How do you grip a surface that mixes positive charge with exposed grease? This site on ferrous iron transport protein A from Actinomadura sets a cluster of arginines beside prolines, aromatic rings and aliphatic side chains, and a nanobody has to accommodate them all. The structures and outcomes here were computed, with each verdict coming from a prediction rather than an experiment.

The target: MTAQTVTEQTTDEPETDKGVATIPGAQLRLGDVIDYPHGPAAITEMAALGYLTDALGPGSVVIKHARRAPRAIAGAQDVQVLLPRPREVA

The starting nanobody: QVQLVESGGGLVQAGGSLRLSCAASGSISSLDNIGWYRQAPGKERELVAAILIKIGRTYYADSVKGRFTISRDNAKNTVYLQMNSLKPEDTAVYYCAASDSLTGTDYWGQGTQVTVSS

This is the structural model for those sequences.
Amino acid sequence: MTAQTVTEQTTDEPETDKGVATIPGAQLRLGDVIDYPHGPAAITEMAALGYLTDALGPGSVVIKHARRAPRAIAGAQDVQVLLPRPREVA
Amino acid sequence: QVQLVESGGGLVQAGGSLRLSCAASGSISSLDNIGWYRQAPGKERELVAAILIKIGRTYYADSVKGRFTISRDNAKNTVYLQMNSLKPEDTAVYYCAASDSLTGTDYWGQGTQVTVSS
Repeated sequence: MTAQTVTEQTTDEPETDKGVATIPGAQLRLGDVIDYPHGPAAITEMAALGYLTDALGPGSVVIKHARRAPRAIAGAQDVQVLLPRPREVA
Repeated sequence: QVQLVESGGGLVQAGGSLRLSCAASGSISSLDNIGWYRQAPGKERELVAAILIKIGRTYYADSVKGRFTISRDNAKNTVYLQMNSLKPEDTAVYYCAASDSLTGTDYWGQGTQVTVSS
């Protein structure tokens, strides 16, 4: 029986999921993955509602993650997102 | 830090009503949201209704719109779910849950069983 030695490849991809960026809430977009202390979560829905500017400032959004209640994020609030960010969706 | 305790679950006939309560032991004003989720056997947990604390708006799943009402009693630091016109498909364990505004950390209650008989 021939024994096969398998060397674990650490990476062929220099840009694996290693980084975190801090961005303002106003720059969030669909598919951004927020780096929560208890686990990352991707933004699956977003809405910019007219009354948010009065309540939370310009650029504010309501975001949603899968199976969780929506969150209102102020436009100026710093948010930690995983890198690389997903491709921008217009 | 917030602790959440549900009450008010039980057995009810289809077409009936129940009112669930969620008593919070910490400040609700520091939360992004507080609301209700449910999980039936063999199904994934789903959001039912929530209050977005910072903006004072409510959210409802399509399956409960017009039948369920979420409300808040600031004096009692309590959130309610009034469930009317109950259907057998509303049978589930109902959980109160909230998200912290700074970290997004979720806090969950122990759950309360709602059973709707046909």

Numbering is sequential along each chain. In the starting model, the binder's D32, E44 and D106 formed salt bridges with target R71, R67 and R68, respectively. Its CDR2 loop lay against a hydrophobic patch including target L52, L56 and V62, while CDR3 reached target P37 and H38. This design was the first baseline, and each mutant was made from, and compared with, the baseline of the moment.

The first mutant changed N to R at position 33, A to D at 50, Y to F at 59 and S to Q at 101. It ranked far lower. Binder N33 had hydrogen-bonded to the backbone of target P70, Y59 had rested on that proline, and the S101 backbone had bonded to target R71. The mutant could not be placed reliably, so the cause remained unclear.

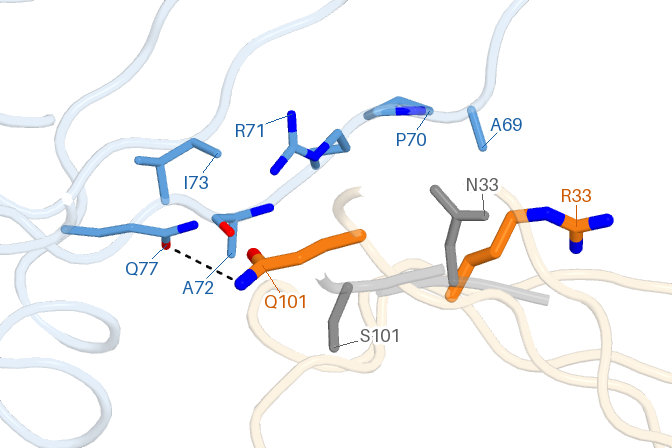
S to Q at 101 and N to R at 33 near target A69, P70 and R71, with old side chains gray, new ones orange and target residues blue. Here and below, any dashes link polar atoms that lie close in one sampled model; the discussion ignores those that don't recur across predictions.

Changing L to I at position 52 and K to W at 54 gave a lower rank. Binder L52 had sat against target V62 and P70, and K54 against target L56. Earlier branching or a bulky ring may have fitted poorly in CDR2, but there was no trustworthy pose to check.

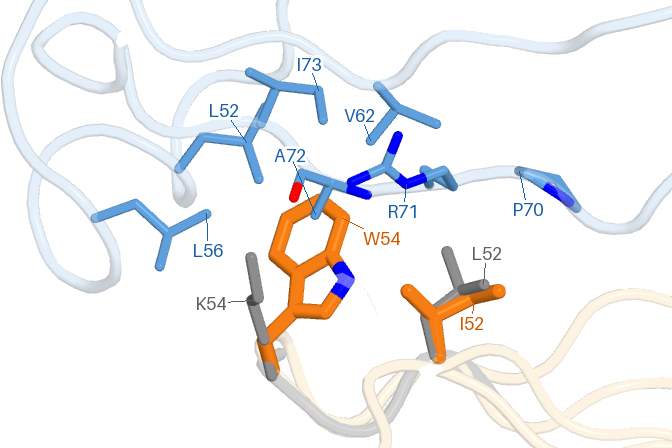
L to I at 52 and K to W at 54, laid onto the earlier pose near target L56, V62 and P70.

Next came K to W at position 54 with T to L at 103, which also ranked lower. The old side chains had touched target L56 and P37, respectively, and the new pose was again uncertain. Tryptophan was the shared suspect, though these paired mutations could not isolate it.

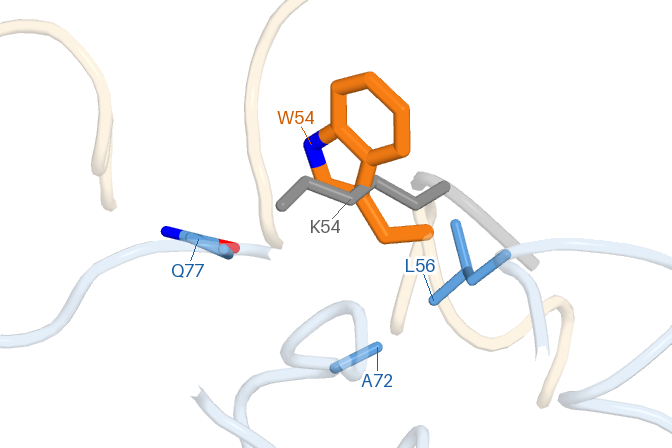
K to W at 54, laid onto the earlier pose near target L56, A72 and Q77.

The fourth mutant combined R to Y at position 57, D to E at 100, L to Y at 102 and G to L at 104. It ranked higher and became the baseline. Where R57 had touched target Y51, Y57 lay against target L49, V62 and P70. In CDR3, L104 met target Y36 and R68, Y102 reached target Q77, and the E100 backbone bonded to target R71. Covering more nonpolar surface probably helped, though no single mutation could claim the credit.

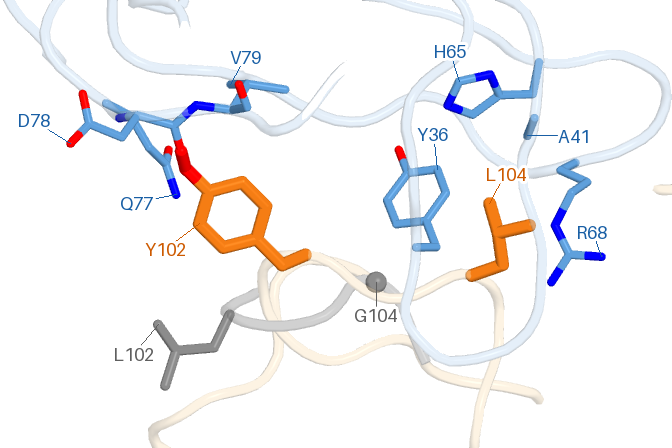
G to L at 104 and L to Y at 102, with target Y36, R68 and Q77.

On its own, T to L at position 103 left the rank about level and was not kept. Contact with target P37 disappeared, but the hydrogen bond to target R71 survived. That bond used the binder's backbone, which may explain the tolerance.

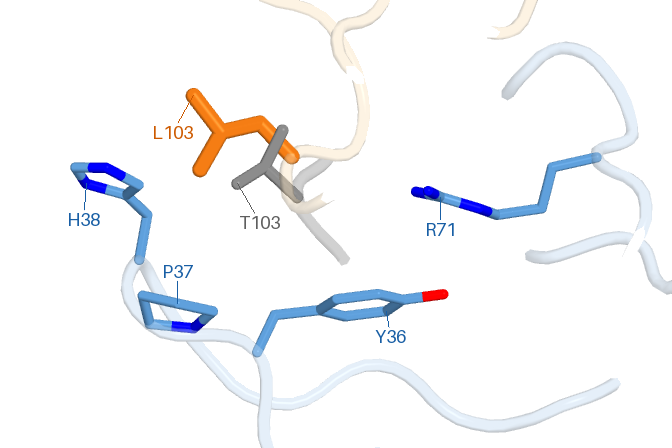
T to L at 103, with target P37, H38 and R71.

With D to T at position 32 and L to V at 104, the design ranked lower. Neutral threonine gave up the salt bridge to target R71, and the shorter valine touched target H38 instead of Y36 and R68. Lost charge, lost reach or both could have been responsible.

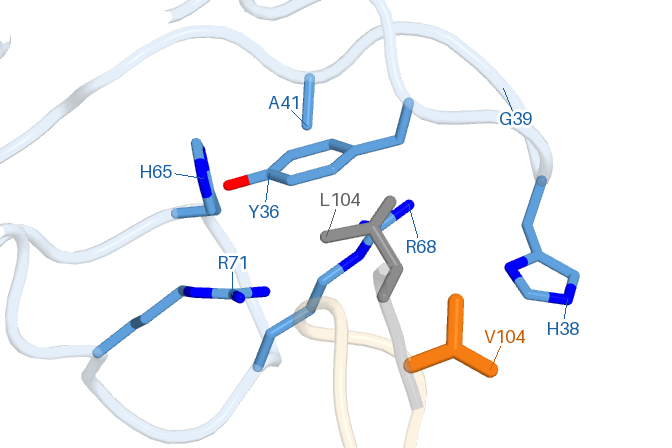
L to V at 104, with target Y36, H38 and R68.

The seventh mutant, T to D at position 103 plus T to Q at 105, ranked far higher and took over as baseline. D103 kept threonine's contacts and added hydrogen bonds to the backbone and side chain of target H38. Q105 also leaned on that histidine, where T105 had lacked a stable partner, and binder Y102 shifted from target Q77 to Y36. Together, the polar pair seemed to seat CDR3 better on this target loop.

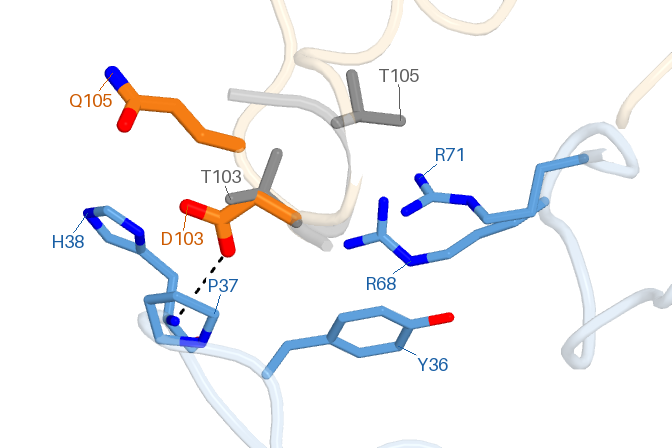
T to D at 103 and T to Q at 105, with target Y36, P37 and H38.

A lone mutation, K to L at position 54, ranked higher and was carried forward. The lysine had held no persistent contact in the baseline, and leucine only grazed target L56, so these contacts did not explain the gain.

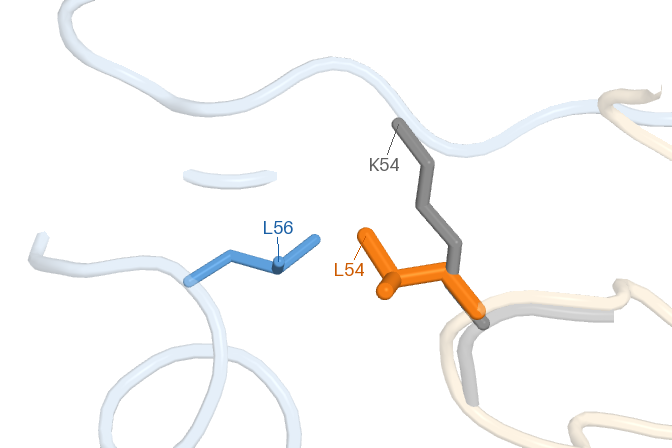
K to L at 54, beside target L56.

Mutating D to M at position 103 and D to Q at 106 sent the design far lower. Methionine still touched target H38 but made no hydrogen bonds to it, and glutamine lost the salt bridge to target R68. Removing two acids plausibly suited this arginine-rich surface poorly, although their separate costs were unknown.

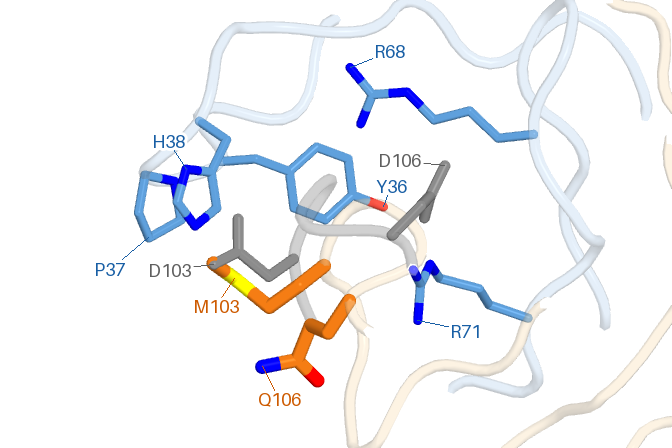
D to M at 103 and D to Q at 106, with target H38, R68 and R71.

The tenth mutant changed only Y to L at position 102, and it ranked lower. By now the tyrosine lay among target I34, Y36, I73 and V79 and hydrogen-bonded to the backbone of target Q80. Leucine rested only on target Q77. The pocket apparently preferred a broad ring with a polar tip.

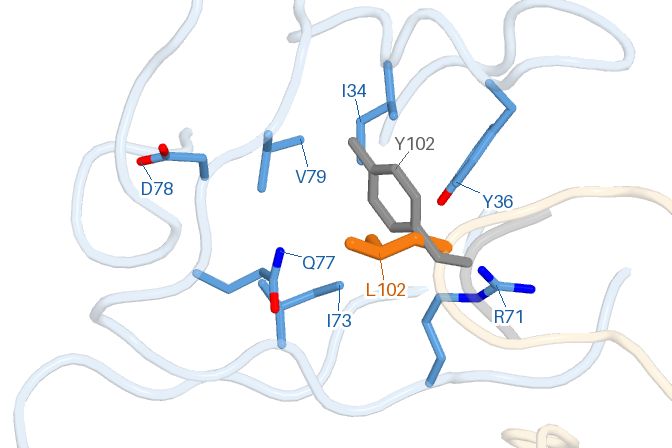
Y to L at 102, with target I34, Y36, I73 and V79.

Pairing Y to L at position 102 with L to G at 104 likewise ranked lower. This time L102 reached much of the pocket, though without the bond to target Q80. L104 had covered target Y36, G39, A41 and R68, whereas glycine merely brushed target P37 and H38. The smaller residues probably left the surface less well filled.

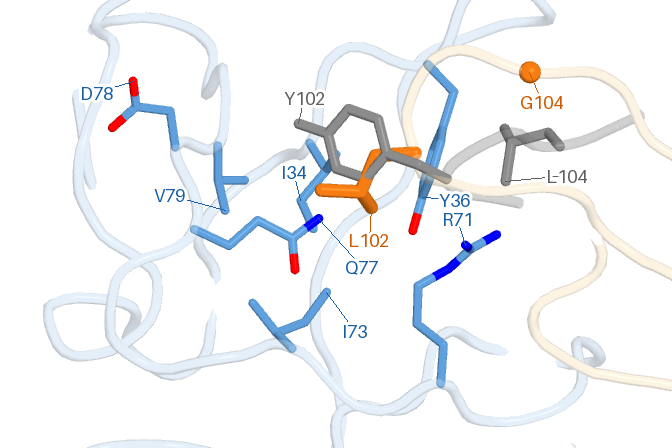
Y to L at 102 and L to G at 104, with target Y36, R71, I73 and V79.

Another mutant carried Y to M at position 57, D to T at 103, L to G at 104 and Q to Y at 105. It ranked far lower. M57 kept target V62 but lost L49, T103 lacked aspartate's hydrogen bonds, and G104 surrendered leucine's packing. Y105 did settle against target H38, evidently too little to offset the combined losses.

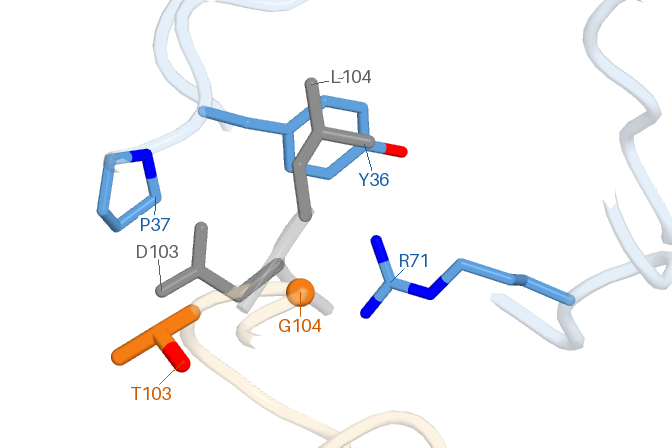
L to G at 104 and D to T at 103 near target Y36, P37 and R71, with the old binder laid onto the new pose.

After I to G at position 55, the rank was far lower. Isoleucine had pressed against the target's helical residues L52 and L56, while glycine only skimmed target Y51. The binder's own L52 also lost target P70 and A72. The isoleucine likely served as a hydrophobic anchor, and glycine's flexibility may have loosened CDR2 further.

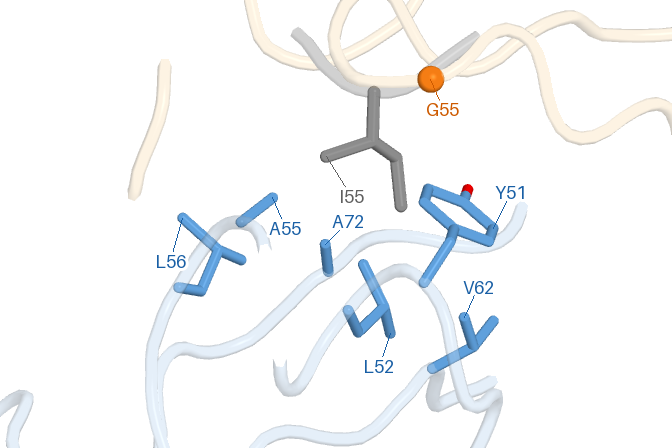
I to G at 55, with target Y51, L52 and L56.

The fourteenth mutant brought L to G at position 54, Y to F at 57, D to T at 103 and Q to F at 105. It ranked about the same, so the baseline stayed. F57 preserved the contacts with target L49 and V62, suggesting that the hydroxyl was dispensable, and positions 54 and 105 had little contact to lose. T103 dropped the hydrogen bonds to target H38, so those appeared nonessential, at least in this combination.

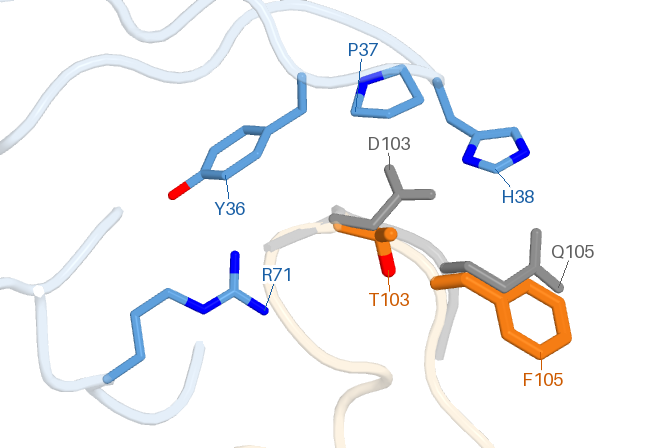
D to T at 103 and Q to F at 105, with target P37, H38 and R71.

A change of Y to G at position 102 ranked far lower. With no side chain to fill the pocket, glycine made only glancing contact with target Y36, R68 and R71. Binder D32 also lost its salt bridge to target R71. The drop exceeded that for leucine, consistent with a need for bulk here.

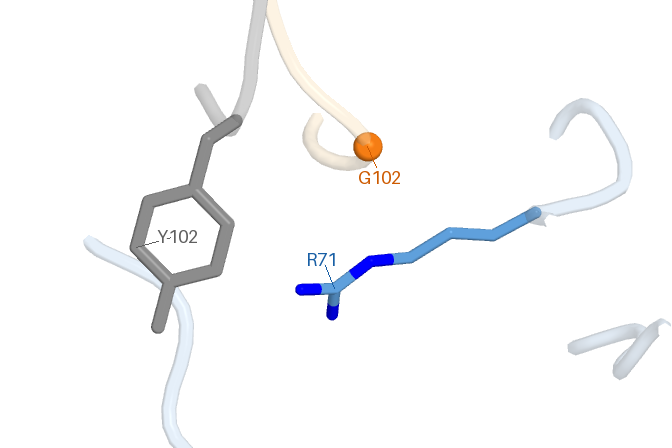
Y to G at 102 near target R71, with the old binder laid onto the new pose.

Switching D to N at position 32 put the mutant far lower in rank. Asparagine, similar in size but neutral, still lay against target R71 and bonded to the backbone of target A72. The salt bridge was gone, however, and binder Y102 lost target I34, Y36 and I73. The charge may have helped hold the wider interface in register.

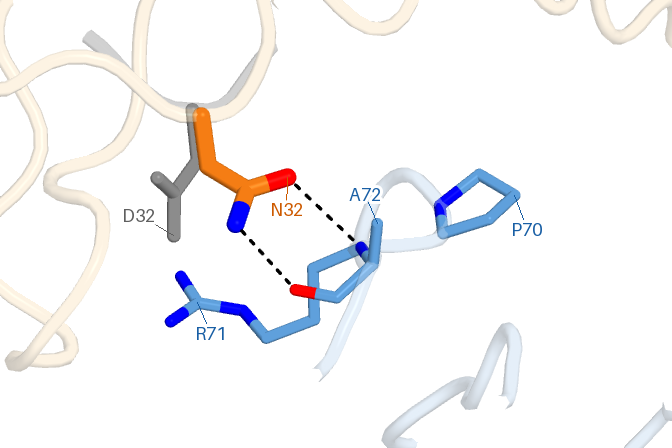
D to N at 32, with target P70, R71 and A72.

The best design was therefore the eighth mutant, which ranked far higher than the start and had a confidently predicted interface. It carried K to L at position 54, R to Y at 57, D to E at 100, L to Y at 102, T to D at 103, G to L at 104 and T to Q at 105.

Its sequence: QVQLVESGGGLVQAGGSLRLSCAASGSISSLDNIGWYRQAPGKERELVAAILILIGYTYYADSVKGRFTISRDNAKNTVYLQMNSLKPEDTAVYYCAASESYDLQDYWGQGTQVTVSS

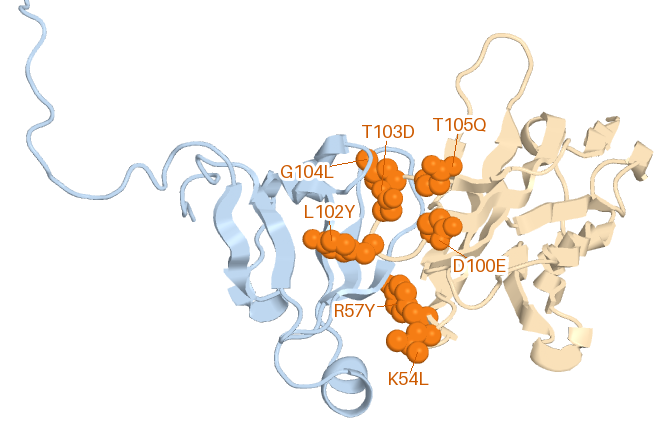
The whole final complex, with the target pale blue, the binder pale orange and side chains that differ from the start as orange spheres.

The predictions favored a binder that met the target's arginines with acids and filled the nonpolar patches around them. Single mutations made the clearest case for aspartate at binder position 32 facing target R71, a hydrophobic side chain such as isoleucine at 55 against the target helix, and tyrosine at 102 in the pocket around target Y36. Leucine also outranked lysine at 54, for unclear reasons. Combined mutations gave softer support to an aromatic ring at 57, leucine at 104 and an acid at 106 facing target R68. Binder D103 with Q105 was favored beside target H38, though both positions tolerated alternatives in some settings. The changes to avoid were neutralizing position 32, cutting 55 back to glycine and shrinking 102, and, less certainly, shrinking 104 or placing tryptophan at 54.